Interviewer: The target is inosine-5'-monophosphate dehydrogenase from Clostridia, possibly just one domain of it: MILARDIMTTDVVVVHPDDRVGDVVQLFVQEGVTSAVVIDKEGKIKGIITDGDIMAAVRQRRPVFVDLFNSLFVLEDNNDLTTKVQFLTPRPVKDIMTRRVIAVGEDASIAEIAGLMTDHKIKQVPVVREGQLIGLVRRHDIVQAVARNAT

The starting binder is: GVEEIIKEIKKLFKELEKKMDKLEEKVENNEDYREEEEEVKKTFIKIYKELLKLYKALKKDPELAKKYGKQFILMLAYKIAMIKYFIDLLQ

Predicted complex (target, then binder):
């Protein structure tokens, strides 16, 4: 039986509740990730900040391709986007993060984790031990584990 | 260099505009738009990759970073995150 601790990454991208949103956005780009686990100074999970949270914070409406298209076309500032980015950048992560975190223990099976991802429409699941973040399981980690064990 | 990356981004953006127009036309006419949807997705991915190239070039070269400024780099990071999010929505 393959467990969370067998496939999880322990090099988890983390941020803190009072970190600046603008720094988190740059961290996402630098690390090639779309989320970070939010932990306090004791290592306790306080939330998750995602690209979806950032998108919701900069957009007041559902995205349409035309709006995205216009935003990407202008490497010069779009006044509306620039204003929203300037307002959001200094804000603390805790203002926009997702507070309800769906996590598993280190003994959770990959079938259980995959089920949680599907049922809750989430791309990654933190792994905890005694309230402490010890790892992260991504959909990619499950796919890799299945491929390795099929050989 | 950087100027060539920006030129490619502008070219890809014009290609995206054209492909978006064609996709919208087919959707509006109840035509099969699977090919057009795939072409739009491919173009988004190309733009994303070029934006990353630009960002990495600016982060690696202090003189270039100074030339474009912190606000340009920050806006670039937000745009990269936004397009990545939309690529994931298109699946």
């Amino acid at each position: 039986m393959i467990l969370a601790r067998d496939i999880m990454t322990t090099d988890v991208v983390v941020v803190h509740p009072d970190d600046r949103v603008g720094d988190v956005v740059q961290l996402f780009v630098q690390e090639g990730v779309t989320s970070a686990v939010v932990i306090d100074k004791e290592g306790k999970i306080k939330g998750i900040i995602t690209d979806g949270d950032i998108m919701a914070a900069v957009r007041q409406r559902r995205p349409v391709f035309v709006d995205l298209f216009n935003s990407l076309f202008v490497l010069e500032d779009n006044n509306d986007l620039t204003t929203k980015v300037q307002f959001l950048t200094p804000r603390p992560v805790k203002d926009i993060m997702t507070r309800r975190v769906i996590a598993v223990g280190e003994d959770a099976s990959i079938a259980e984790i995959a089920g949680l991802m599907t049922d809750h429409k989430i791309k990654q699941v933190p792994v905890v031990r005694e309230g402490q973040l010890i790892g992260l399981v991504r959909r990619h980690d499950i796919v890799q584990a299945v491929a390795r064990n099929a050989t | 260099g950087v100027e060539e990356i920006i030129k490619e981004i502008k070219k890809l953006f014009k290609e995206l505009e054209k492909k978006m127009d064609k996709l919208e036309e087919k959707v509006e006419n109840n035509e099969d738009y699977r090919e057009e949807e795939e072409e739009v997705k491919k173009t988004f991915i190309k733009i994303y990759k070029e934006l990353l190239k630009l960002y990495k070039a600016l982060k690696k070269d202090p003189e270039l970073a100074k030339k474009y400024g912190k606000q340009f780099i920050l806006m670039l990071a937000y745009k990269i995150a936004m397009i990545k999010y939309f690529i994931d929505l298109l699946q």

Designer: All the structures and binding outcomes here are computed, not measured.

Interviewer: Does the binder mutation E17->R push affinity up or down?

Designer: Neither, the prediction suggests. In helix 1, glutamate grazes the target's F69, while arginine lies against its F73. The starting design remains the parent sequence.

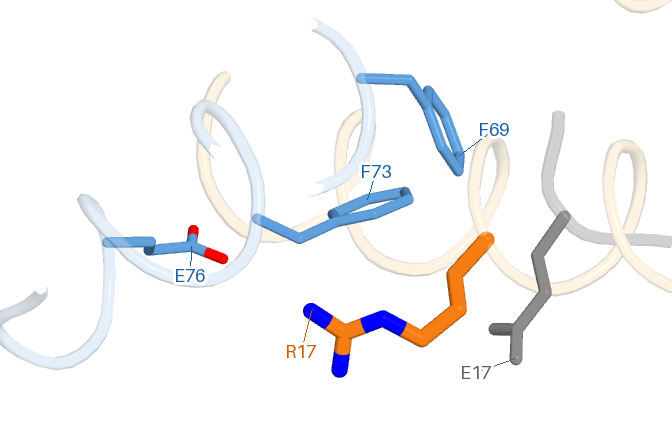
E17->R near F69, F73 and E76, with the old side chain gray, the new one orange and target residues blue. Only one of the repeated predictions is pictured each time, with dashes for its possible hydrogen bonds; the description keeps to bonds found in a majority of the models.

Interviewer: Does Y85->L bind better or worse than the parent sequence?

Designer: Far worse in the model, with no reliable placement. This helix 4 tyrosine covers the target's D51, G52 and M55, a surface leucine may be too small to span.

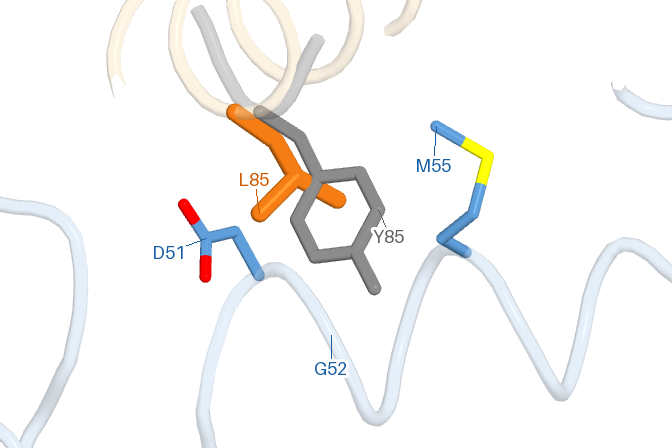
Y85->L beside target D51, G52 and M55.

Interviewer: Would Q71->L mature affinity?

Designer: No, predicted affinity erodes sharply and the pose becomes uncertain. This helix 4 glutamine only brushes the target's T82 and Q86. Its polarity may matter, but such faint contacts don't explain the loss.

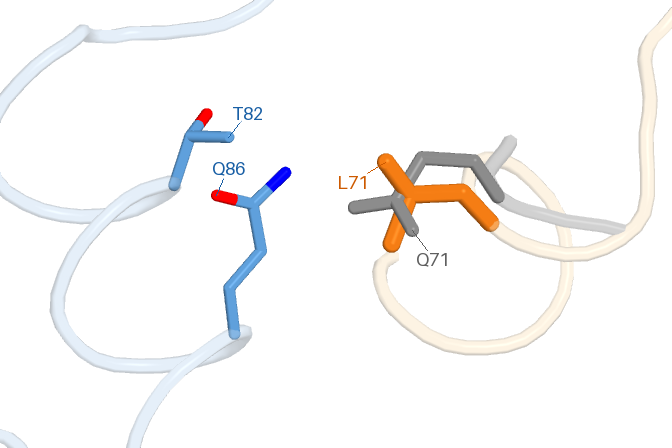
Q71->L overlaid on the parent pose, near target T82 and Q86.

Interviewer: Is L74->R harmful or helpful?

Designer: Very harmful, by prediction, leaving no dependable complex. Leucine in helix 4 nestles against the target's G22, Q26, V85 and T89, where burying a charge is probably costly.

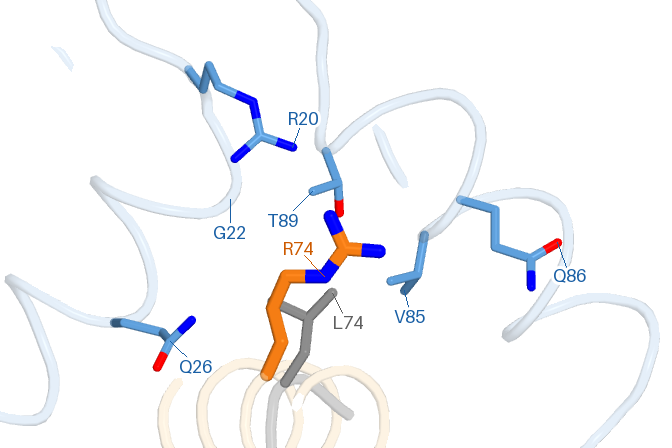
L74->R overlaid on the parent pose, among target G22, Q26, V85 and T89.

Interviewer: Should I prioritize L16->I + M82->H + I83->L?

Designer: No, computed binding falls and the binder shifts. Positions 16 and 83 make no lasting contact before or after. At 82, in helix 4, histidine keeps the target's M55 but trades its L81 for Q60. Losing hydrophobic contact may hurt, though no mutation is isolated.

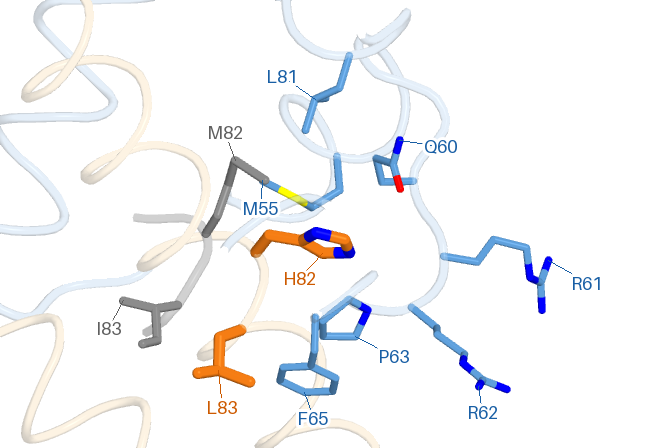
M82->H + I83->L with target M55, Q60 and L81.

Interviewer: Is F13->Y + L74->M likely to strengthen binding?

Designer: Yes, it is predicted to, and this becomes the parent sequence. Position 13, in helix 1, moves from the target's L72 to L75. Methionine 74 keeps target G22, Q26 and T89 but loses V85. Elsewhere, binder K79 gains a salt bridge to target D77, while binder K84 loosens from T34. Neither mutation can be credited alone.

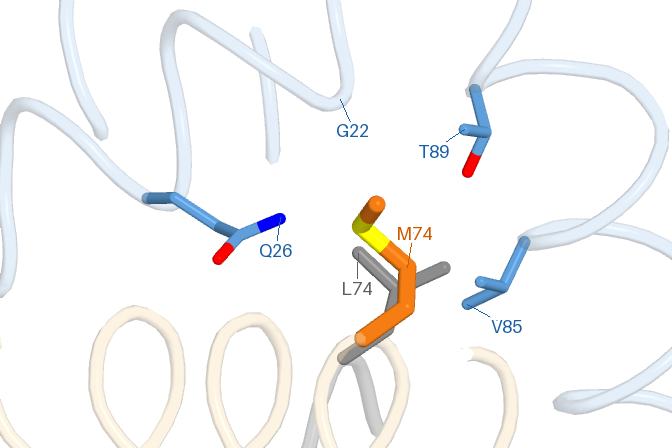
L74->M among target G22, Q26, V85 and T89.

Interviewer: Which way does M74->L + A77->K move affinity?

Designer: Steeply down in the prediction, with no convincing pose. Leucine 74 was tolerated earlier, so suspicion falls on lysine, which may not fit where the small helix 4 alanine meets the target's Q26.

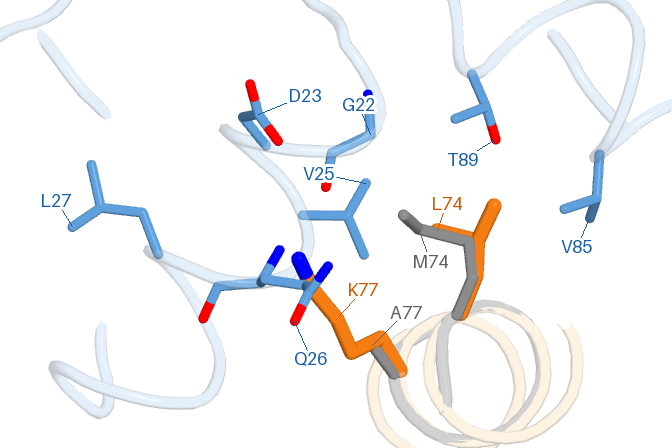
M74->L + A77->K overlaid on the parent pose, near target G22, Q26 and T89.

Interviewer: If I order I80->E, should I expect better or worse binding?

Designer: Expect much worse; the model cannot settle on a complex. This helix 4 isoleucine rests on the target's V29, which offers a carboxylate nothing to replace the water it would shed.

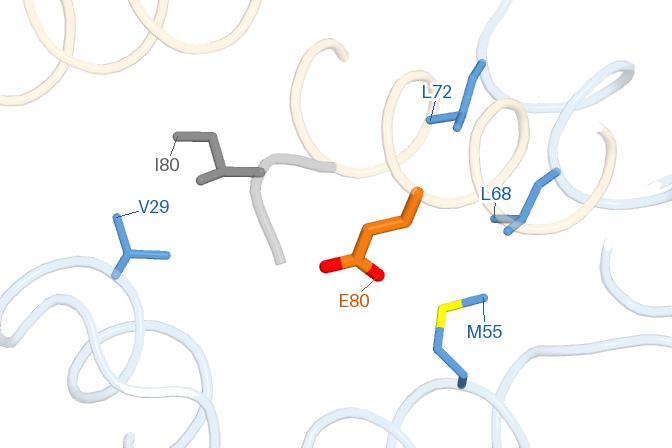
I80->E overlaid on the parent pose, beside target V29.

Interviewer: Does Y13->K + K84->L + F86->M count as affinity maturation?

Designer: No, modelled affinity drops heavily, without a trustworthy pose. The step removes binder rings from the target's L75 and L68, which may matter more than lysine 84's faint touch on T34.

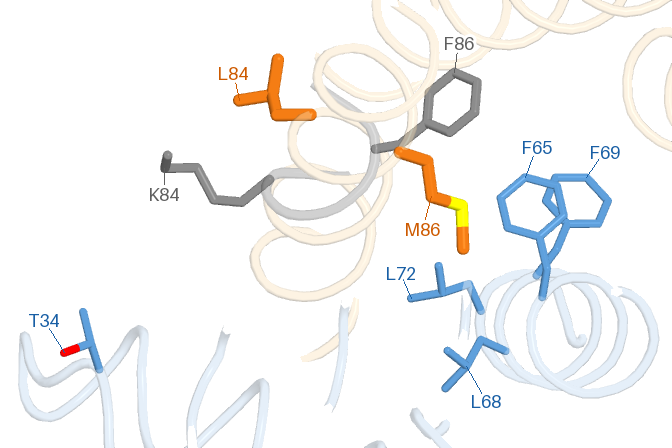
F86->M + K84->L near target T34, F65 and L68.

Interviewer: Does Y55->P + K79->F + Y85->E help or harm?

Designer: It apparently does great harm, and the predicted placement is unreliable. In helix 2, binder Y55 hydrogen-bonds to the target's Q26 and Q30 and leans on V29. Proline cannot make those bonds and may disrupt the helix. The step also removes the salt bridge to target D77 and puts an acid near target D51. Any of these could be responsible.

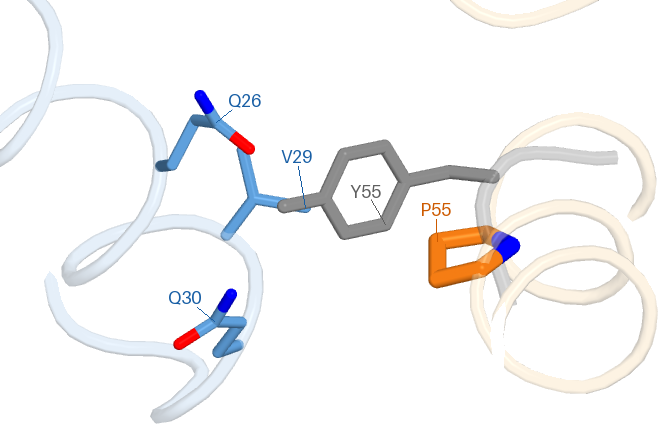
Y55->P overlaid on the parent pose, by target Q26, V29 and Q30.

Interviewer: Does Y13->R + F44->H + Y55->S deserve priority?

Designer: No, predicted binding plunges and no clear arrangement emerges. Binder F44, in helix 2, has no stable target contact here, but the tyrosines meet the target's L75 and its Q26, V29 and Q30. Serine is probably too short to reach that patch, though blame cannot be divided.

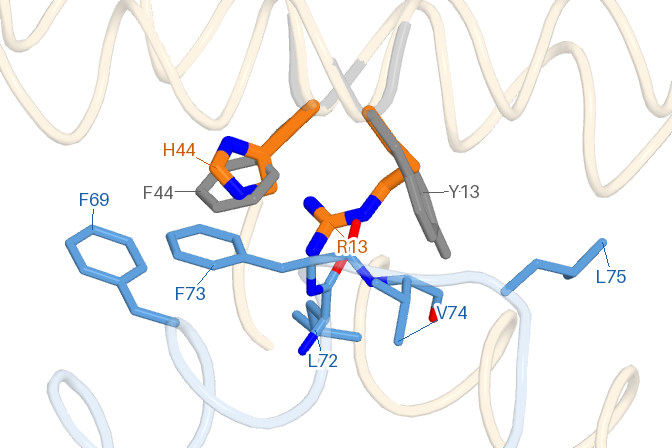
Y13->R + F44->H overlaid on the parent pose, near target F69, L72 and L75.

Interviewer: Is stronger binding likely with F44->L + M74->K?

Designer: No, it is modelled as far weaker, with the docking in doubt. Lysine replaces methionine against the target's G22, Q26 and T89. That echoes arginine at 74 and suggests the site dislikes positive charge, although the mutation at 44 could contribute.

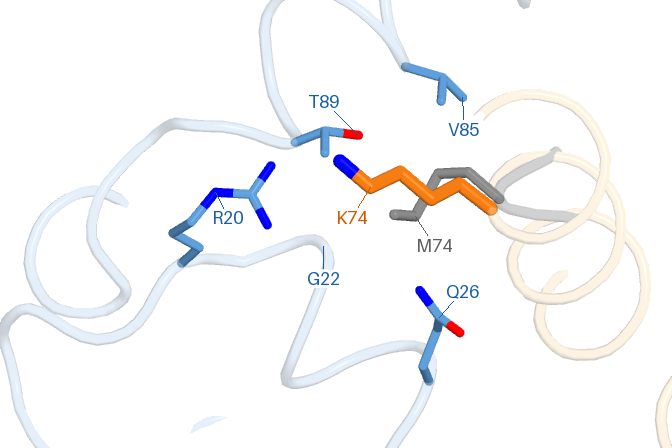
M74->K overlaid on the parent pose, among target G22, Q26 and T89.

Interviewer: Does Y78->F raise or lower affinity?

Designer: It raises predicted affinity, giving a new parent sequence. This helix 4 ring loses its hydrogen bond to the target's T89 and its contact with G22, keeps V25, I54 and V85, and adds V58. So hydrophobic a pocket seems to prefer the ring without its hydroxyl.

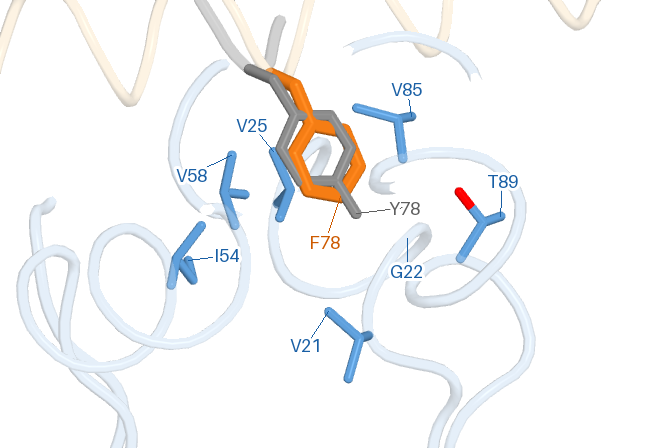
Y78->F among target V25, I54, V58, V85 and T89.

Interviewer: Would M20->V + L51->E bind better or worse?

Designer: About the same, as computed, so the parent sequence stays. Position 20, in helix 1, exchanges the target's L68 for F69 and L72, perhaps an even hydrophobic trade. Position 51 has no persistent target contact either way.

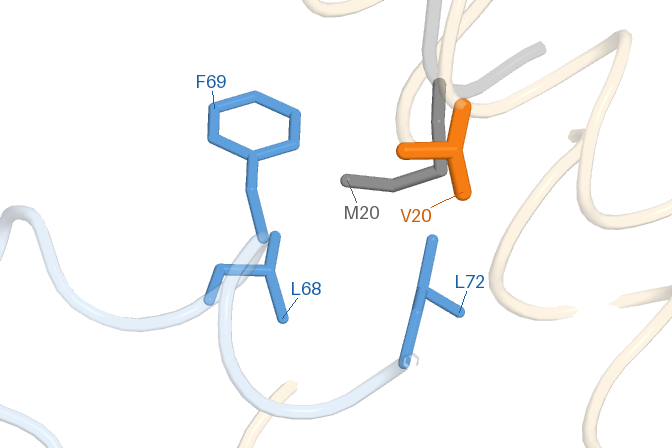
M20->V beside target L68, F69 and L72.

Interviewer: Is E17->R + M75->I + A81->V an affinity-maturing step?

Designer: Yes, by prediction, and it becomes the parent sequence. Arginine 17 forms a salt bridge with the target's E76. In helix 4, isoleucine 75 keeps target T82 and V85 but gives up L81. Valine 81 reaches target F28, D51 and I54, where alanine only skimmed V25, plausibly filling spare space. E17->R alone was neutral in an earlier parent sequence, but no mutation's share here is established.

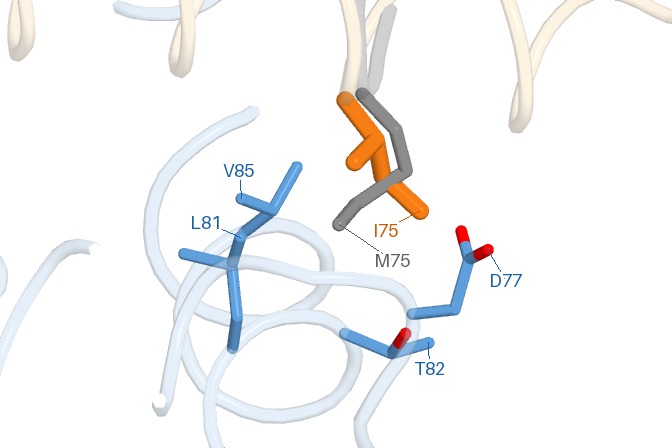
M75->I near target L81, T82 and V85.

Interviewer: Is M82->L + I83->L helpful or harmful?

Designer: Neither, according to the model, so it is not kept. Leucine 82 retains the target's M55 and V58 and adds I54 and V74, and leucine 83 reaches its L75. Binder F44 loses target L68, which may offset those gains.

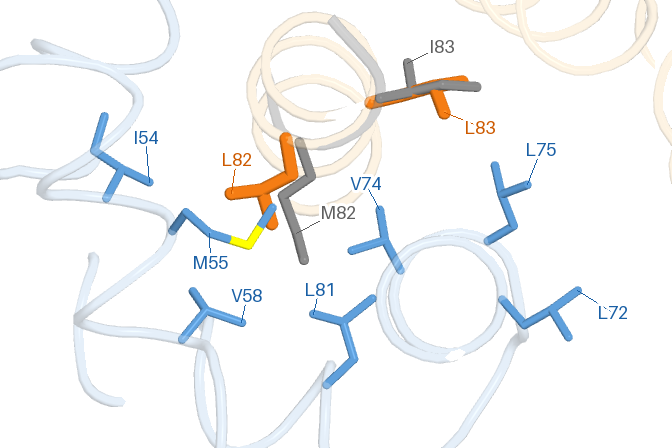
M82->L + I83->L among target I54, M55, V58, V74 and L75.

Interviewer: Should M20->V + K59->M go high on my list?

Designer: No particular reason, as predicted binding is about unchanged. Methionine 20 sits on the target's L68 and F69, whereas valine just grazes F69 and S71. In helix 2, position 59 loses a light touch on target Q26 and Q30. These contacts seem dispensable, and the parent sequence stands.

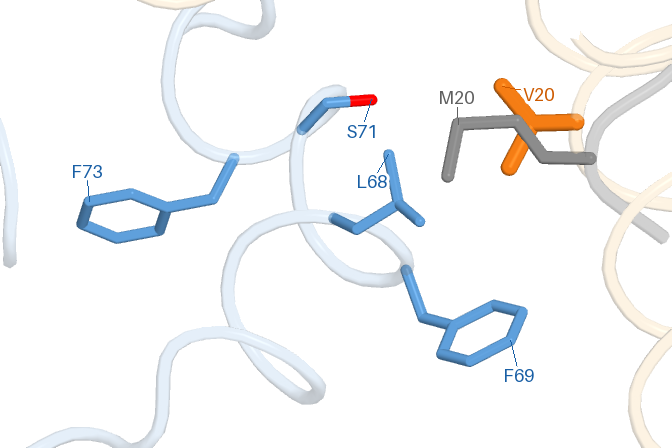
M20->V near target L68, F69 and S71.

Interviewer: Which design comes out best?

Designer: The one carrying F13->Y + E17->R + L74->M + M75->I + Y78->F + A81->V. It is predicted to bind far better than the start, with a confidently modelled interface: GVEEIIKEIKKLYKELRKKMDKLEEKVENNEDYREEEEEVKKTFIKIYKELLKLYKALKKDPELAKKYGKQFIMILAFKIVMIKYFIDLLQ

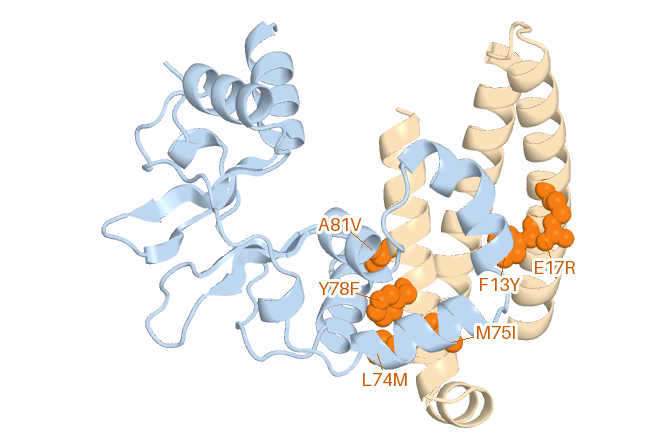
The final complex, target pale blue and binder pale orange, with side chains that differ from the start as orange spheres.

Interviewer: What does this target want from a binder?

Designer: The predictions favor a largely hydrophobic face on helix 4. At its center, F78 sits among the target's V25, I54, V58, V85 and L88. Around it are binder M74, I75, I80 and V81, methionine or leucine at 82, a small residue at 77, and a broad tyrosine at 85 over target D51, G52 and M55.

Polar contacts accompany that face: binder Y55 with target Q26 and Q30, binder Q71 with target Q86, and salt bridges from binder K79 to target D77 and binder R17 to target E76. Of these, only Q71's importance is shown by a lone mutation. Binder position 20 appears forgiving.

The predictions argue against positive charge at 74, an acid at 80, and leucine at 71 or 85. Less certainly, since these mutations come in combinations, they disfavor lysine at 77, histidine at 82, and giving up the aromatic rings at 13, 55 and 86.